The starting design is a 64-residue minibinder whose two helices lie against the helical surface of its target, the flagellar assembly protein FliT from Alcaligenaceae.

Target sequence: MSDTSNPIVDQYQIIASITRHMLELAQTARWEDVFEQSEHYQLAVEKLKNMEDLSVTEKQARRQLLTQILEDDAQIRHLATPELGRLGALLGNMKRQQTVLQAYYSPSVHP

Starting binder sequence: HKEFRRQIEEFLAEQHETAKREGGPSPETRALLEGARKLLKEIKKFVKMENTYGDYIRKYLLNN

The two are predicted to dock like this:
Amino acid sequence: MSDTSNPIVDQYQIIASITRHMLELAQTARWEDVFEQSEHYQLAVEKLKNMEDLSVTEKQARRQLLTQILEDDAQIRHLATPELGRLGALLGNMKRQQTVLQAYYSPSVHP
Amino acid sequence: HKEFRRQIEEFLAEQHETAKREGGPSPETRALLEGARKLLKEIKKFVKMENTYGDYIRKYLLNN
């Protein structure tokens, strides 16, 4: 197998490297860096869409890369869910504080 | 994610109205404004990530 002149497989390698980097950042809760890298991920996939259809040999050569990309993507999405739960809890706390303040400062002036 | 962002934006608008009635935000309303703005900044990052990872990219990769 020659690895010197296959631009489609090379593009899958680039995408796989990006998603692995994003997974490592997500595993350490560096979400701002994940978001920055996600733009590179999108651009790399767009470049892939402009390439011609893969041959049988190219599909076989990239199969492991595609599997890794999809698995890493799924894990990144899984890691994001509890972080959103944390943000939801923070909003809930602020809403409870608002409710307490409204009850405290605006009691009924009539029985 | 988009619904959560909307809820934060609605909450922020409520605090702005409260501040107007107070003739300027009380310390309590200021704390809620600051907290809501910080939370909105965090959720915007996740909304941007969802748009990048959205159905478009995954559907393309799964079909190829």

The binder's first helix rests on the target stretch from Leu87 to Gln98. Its second helix follows that same stretch, crosses target Trp31 and Phe35, and continues past Tyr41 to Leu66. All structures and binding effects here are model predictions, and experiments might show otherwise.

## Design 1: positions 53 and 57

Binder Tyr53 touches target Met22, Ser38, Tyr41, Ile76 and Arg77, while binder Ile57 meets target Tyr41, Gln42 and Val45. How do Tyr53→Met and Ile57→Gly compare with the start?

This design is more likely to bind, by the model, and becomes the current lead. Met53 keeps target Met22, Tyr41 and Ile76 and adds Asp73, while Gly57 makes little contact. Less bulk may let the helix settle differently, since binder Met49 now reaches target Ile76, but neither change can be credited alone.

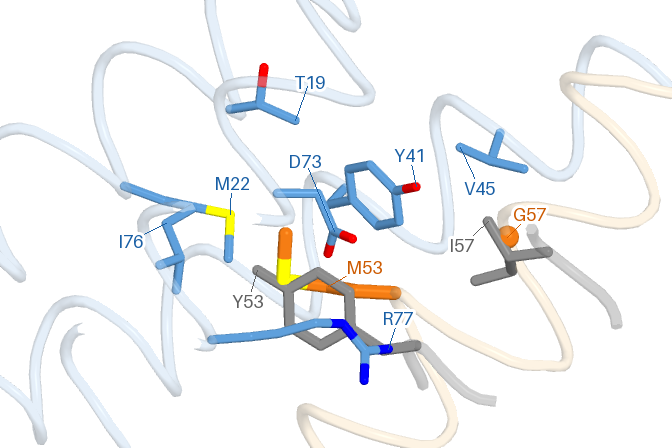
Tyr53→Met and Ile57→Gly, with old side chains in gray, new in orange, and target residues including Met22, Tyr41 and Ile76 in blue. Throughout, dashed lines are the polar contacts of just the one model drawn; some don't hold up in repeat predictions, and the text doesn't count them.

## Design 2: positions 11 and 62

Binder Phe11 lies against target Leu91, Met94, Lys95 and Gln98, and binder Leu62 against target Leu66. What follows from Phe11→Val with Leu62→Phe?

The pair is predicted to be tolerated, and the current lead stays. Val11 only grazes the target, whereas Phe62 spans target Leu66 and Leu70. A loss at one site may offset a gain at the other.

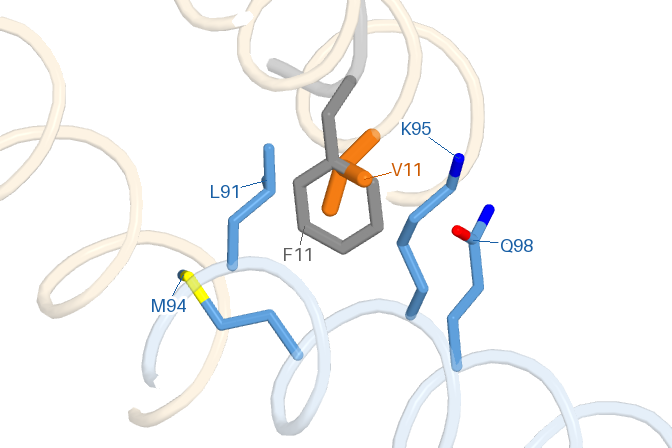
Phe11→Val beside target Leu91, Met94, Lys95 and Gln98.

## Design 3: position 52

Binder Thr52 contacts target Tyr41 and Gln42. Does Thr52→Ile make a difference?

Predicted binding is about the same, so the change is not kept. Isoleucine, branched like threonine but nonpolar, touches the same residues.

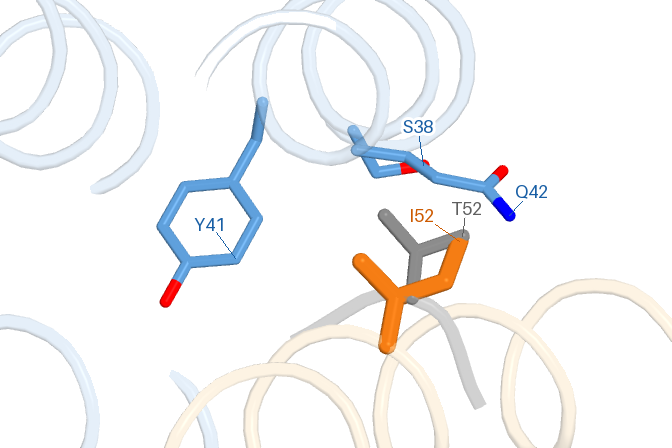
Thr52→Ile near target Ser38, Tyr41 and Gln42.

## Design 4: positions 39 and 60

Binder Leu39 sits among target Leu87, Leu90, Leu91 and Met94, and binder Tyr60 rests on target Val45 and Lys49. What do Leu39→Ser and Tyr60→Phe do together?

They are predicted to weaken binding greatly and are dropped. The model cannot place the binder reliably, leaving no contacts to interpret. The pair removes a hydrophobic side chain and a ring hydroxyl, but this design cannot assign blame to either.

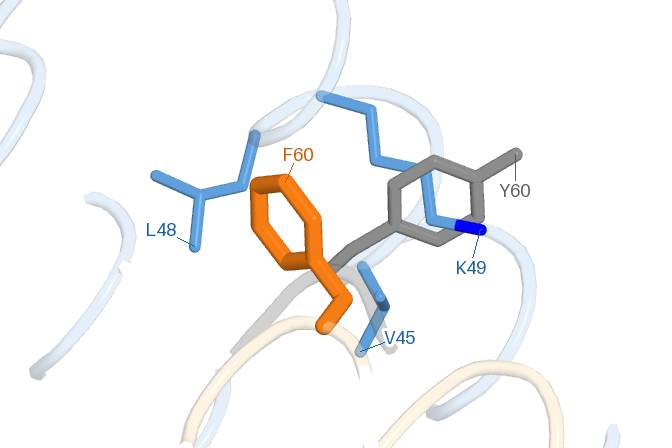
Tyr60→Phe with target Val45, Leu48 and Lys49.

## Design 5: position 1

His1, in the loop at the binder's tip, touches target Leu84. How does His1→Ala fare?

It is superior by the score and joins the current lead. Ala1 still touches target Leu84, so the contacts do not explain the gain. A small nonpolar group may simply suit that leucine better than a polar ring.

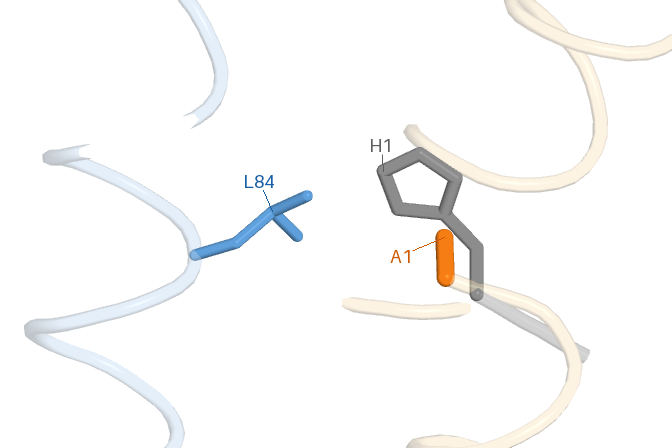
His1→Ala next to target Leu84.

## Design 6: positions 46 and 49

Binder Phe46 nestles among target Trp31, Phe35, Ala80, Glu83, Leu84 and Leu87, while binder Met49 meets target Trp31, Phe35 and Ile76. What is the effect of Phe46→Tyr with Met49→Glu?

The combination is predicted to be damaging, and the current lead stands. Tyr46 keeps the same neighbors, but Glu49 leaves target Trp31 and Ile76, touching Phe35 and Ser38. This largely hydrophobic patch probably disfavors added polarity, whether from the charge, the hydroxyl or both.

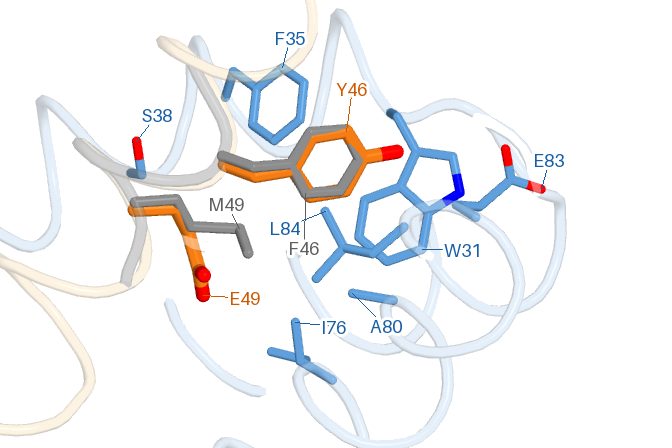
Phe46→Tyr and Met49→Glu amid target Trp31, Phe35, Ile76 and Leu84.

## Design 7: position 4

In the binder's first helix, Phe4 covers target Leu87, Gly88 and Leu91. What happens with Phe4→Leu?

The change is predicted to strengthen binding and is carried forward. Leu4 retains target Leu87 and Gly88, while far away binder Tyr60 gains target Glu46 and binder Leu61 gains target Val45. The smaller hydrophobic side chain may allow the whole binder to seat better.

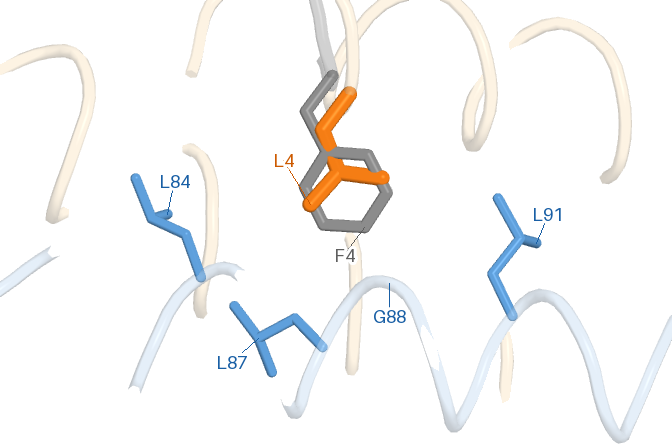
Phe4→Leu alongside target Leu84, Leu87, Gly88 and Leu91.

## Design 8: position 39

Binder Leu39 still contacts target Leu87, Leu90, Leu91 and Met94. What does Leu39→Ser do by itself?

The design is about as likely to bind, by the model, and is not adopted. Ser39 only brushes the patch, suggesting that close packing here is dispensable in the current lead.

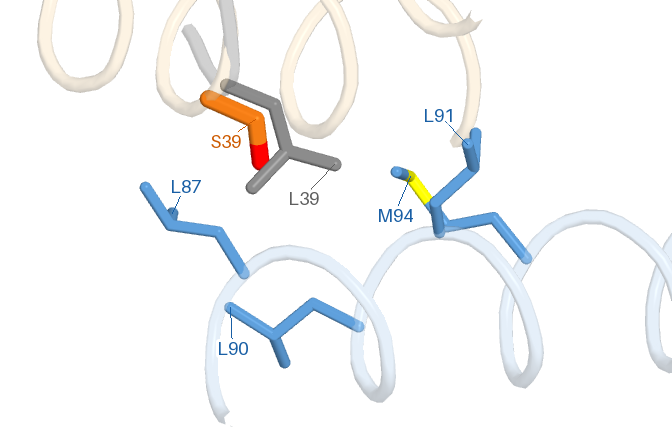
Leu39→Ser facing target Leu87, Leu90, Leu91 and Met94.

## Design 9: positions 39 and 43

Binder Leu39 faces that same hydrophobic patch, and binder Ile43, a helical turn along, touches target Leu87. How do Leu39→Asp and Ile43→Phe fare?

This design is far inferior by the score and is set aside. No dependable bound arrangement emerges. Burying a charge among leucines could be costly, as could crowding in a phenyl ring, but the effects are not separated.

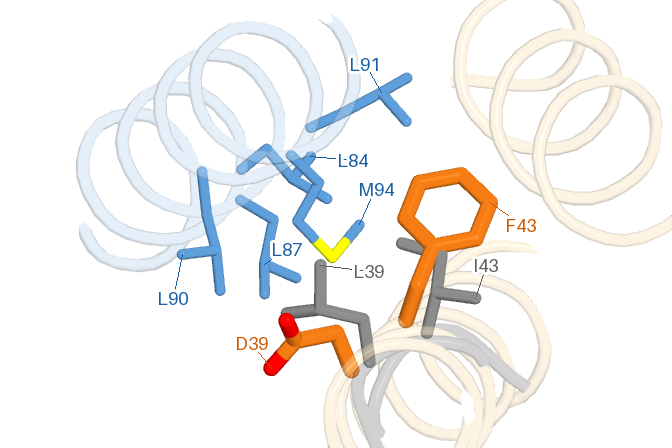
Leu39→Asp and Ile43→Phe with target Leu84, Leu87, Leu90 and Leu91.

## Design 10: position 50

Binder Glu50 lies just within reach of target Arg77 and Leu84. Does shortening it through Glu50→Asp matter?

The change is predicted to be neutral, leaving the current lead in place. Asp50 forms a salt bridge and a backbone hydrogen bond with target Arg77. These may only repay the cost of taking charged groups out of water.

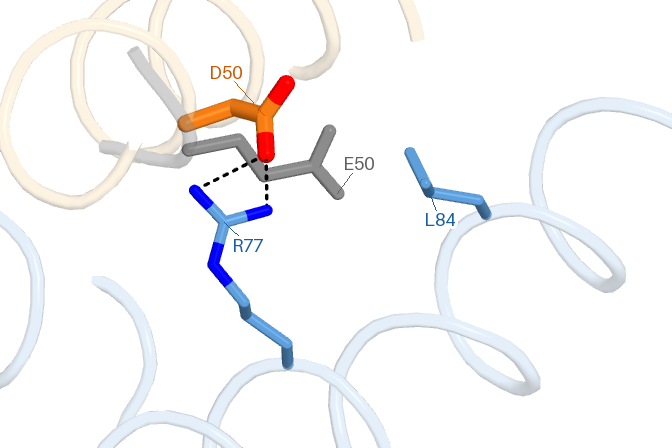
Glu50→Asp near target Arg77 and Leu84.

## Design 11: position 7

Binder Gln7 skims target Leu91. What comes of adding a charge with Gln7→Glu?

The result is level by the score, and Gln7 stays. Glu7 approaches target Leu91 and Lys95 without forming a salt bridge, so it probably sits too far toward the rim to matter.

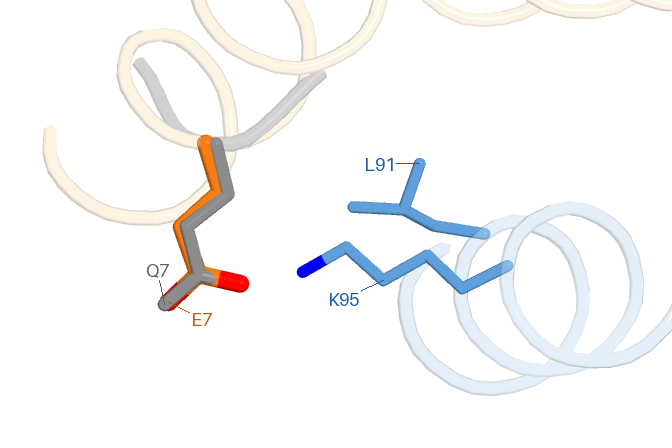
Gln7→Glu beside target Leu91 and Lys95.

## Design 12: positions 15 and 52

Binder Gln15 has only glancing contact with target Gln98, while binder Thr52 meets target Tyr41 and Gln42. What do Gln15→Leu and Thr52→Ile bring?

The pair is predicted to be advantageous, and both enter the current lead. Leu15 lies against target Gln98, which also gains a hydrogen bond from binder Thr18, and Ile52 adds target Ser38. Since Thr52→Ile alone is neutral in an earlier lead, Leu15 is the likelier contributor, though the two may cooperate.

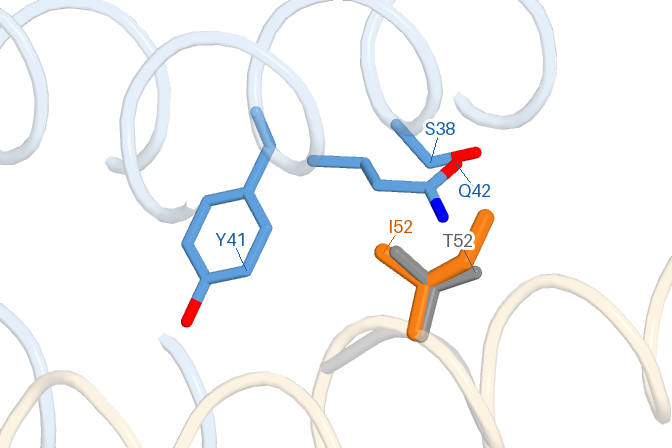
Thr52→Ile with target Ser38, Tyr41 and Gln42.

## Design 13: positions 39 and 53

Binder Leu39 now touches target Leu87, Leu90 and Leu91, and binder Met53 touches target Met22, Tyr41, Asp73 and Ile76. How do Leu39→Ala and Met53→Leu compare?

Together they are predicted to be tolerated, but are not retained. Ala39 makes scant contact, and Leu53 loses target Asp73. Binder Ala36 and Ile43 pick up target Met94 and Leu87, respectively, which may compensate.

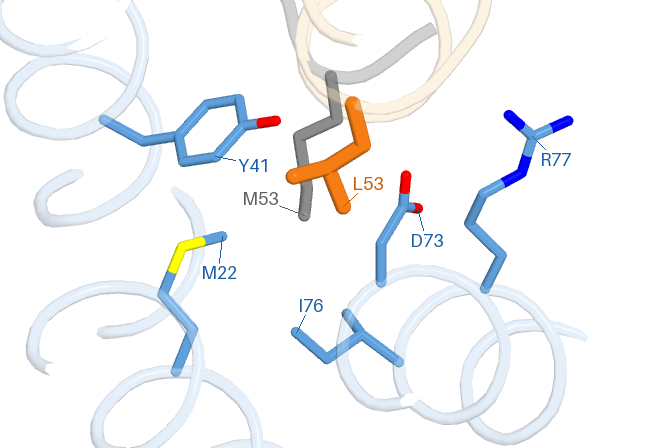
Met53→Leu among target Met22, Tyr41, Asp73 and Ile76.

## Design 14: position 53

Binder Met53 sits in the pocket lined by target Met22, Tyr41, Asp73 and Ile76. What does Met53→Leu do alone?

Modelled binding hardly moves, and the current lead keeps methionine. Leu53 reaches the same residues, suggesting that either medium-sized hydrophobic side chain fits.

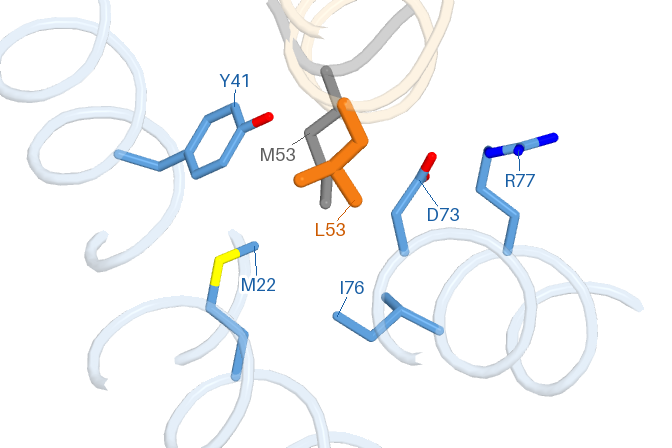
Met53→Leu beside target Met22, Tyr41, Ile76 and Arg77.

## Design 15: position 39

Binder Leu39 rests on target Leu87, Leu90 and Leu91. What about Leu39→Asn, similar in size but polar?

It is about even by the score and is not taken forward. Asn39 touches target Leu87 and Met94 and hydrogen-bonds to the backbone of Leu87, perhaps helping to satisfy its amide in nonpolar surroundings.

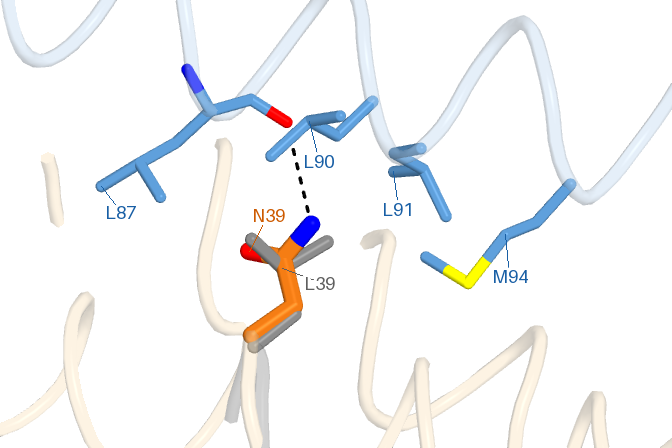
Leu39→Asn near target Leu87, Leu90, Leu91 and Met94.

## Design 16: position 60

Binder Tyr60 leans on target Val45 and Lys49. What follows from Tyr60→Phe alone?

The change is predicted to be tolerated, and the current lead is unchanged. Phe60 touches target Leu48 and Lys49, so the hydroxyl appears unnecessary. Both changes from design 4 are thus neutral singly in later leads, and their large joint penalty may reflect the combination or the earlier background.

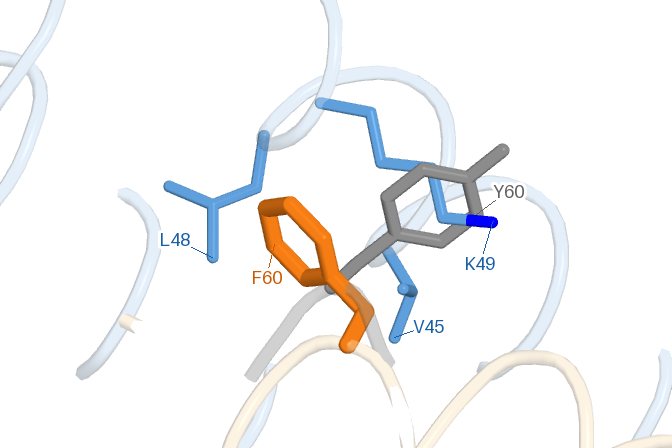
Tyr60→Phe beside target Val45, Leu48 and Lys49.

## Design 17: position 57

Binder Gly57 scarcely reaches target Tyr41 and Val45. How does Gly57→Ser fare?

Binding is about equally likely, by the model, so glycine stays. Ser57 meets target Tyr41, and binder Met53 gains a backbone hydrogen bond to target Arg77. There seems to be room for a small side chain, with no clear benefit.

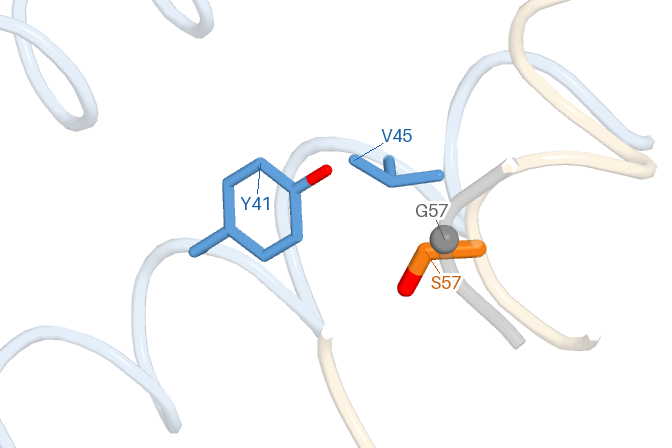
Gly57→Ser next to target Tyr41 and Val45.

## What the target wants

The best of the series is design 12, which is far superior to the start by the score and has a confidently predicted interface. It carries His1→Ala, Phe4→Leu, Gln15→Leu, Thr52→Ile, Tyr53→Met and Ile57→Gly.

Final binder sequence: AKELRRQIEEFLAELHETAKREGGPSPETRALLEGARKLLKEIKKFVKMENIMGDYGRKYLLNN

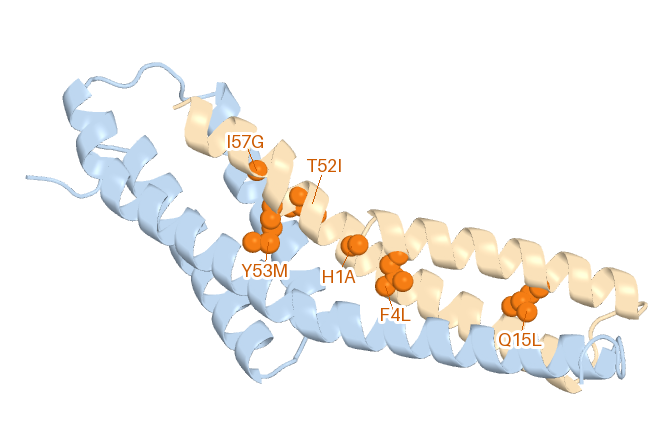
The whole final complex, with the target in pale blue, the binder in pale orange and side chains that differ from the start as orange spheres.

The predictions favor a hydrophobic center, with binder Phe46 and Met49 against target Trp31 and Phe35. Nearby, they favor methionine or leucine at binder position 53, beside target Met22 and Tyr41, together with glycine or serine at binder position 57. On the binder's first helix, alanine at 1, leucine at 4 and probably leucine at 15 suit the target stretch from Leu84 to Gln98. Along the edge, binder Glu42, Lys45 and Lys48 form salt bridges with target Arg86, Glu32 and Glu39, respectively, though their value is untested.

Binder position 39 accepts leucine, alanine, serine or asparagine in the later leads, and position 60 accepts tyrosine or phenylalanine. The predictions disfavor adding polarity to the center through Phe46→Tyr with Met49→Glu. They strongly disfavor adding charge and bulk near target Leu87 through Leu39→Asp with Ile43→Phe, and also pairing Leu39→Ser with Tyr60→Phe, at least in the background tested.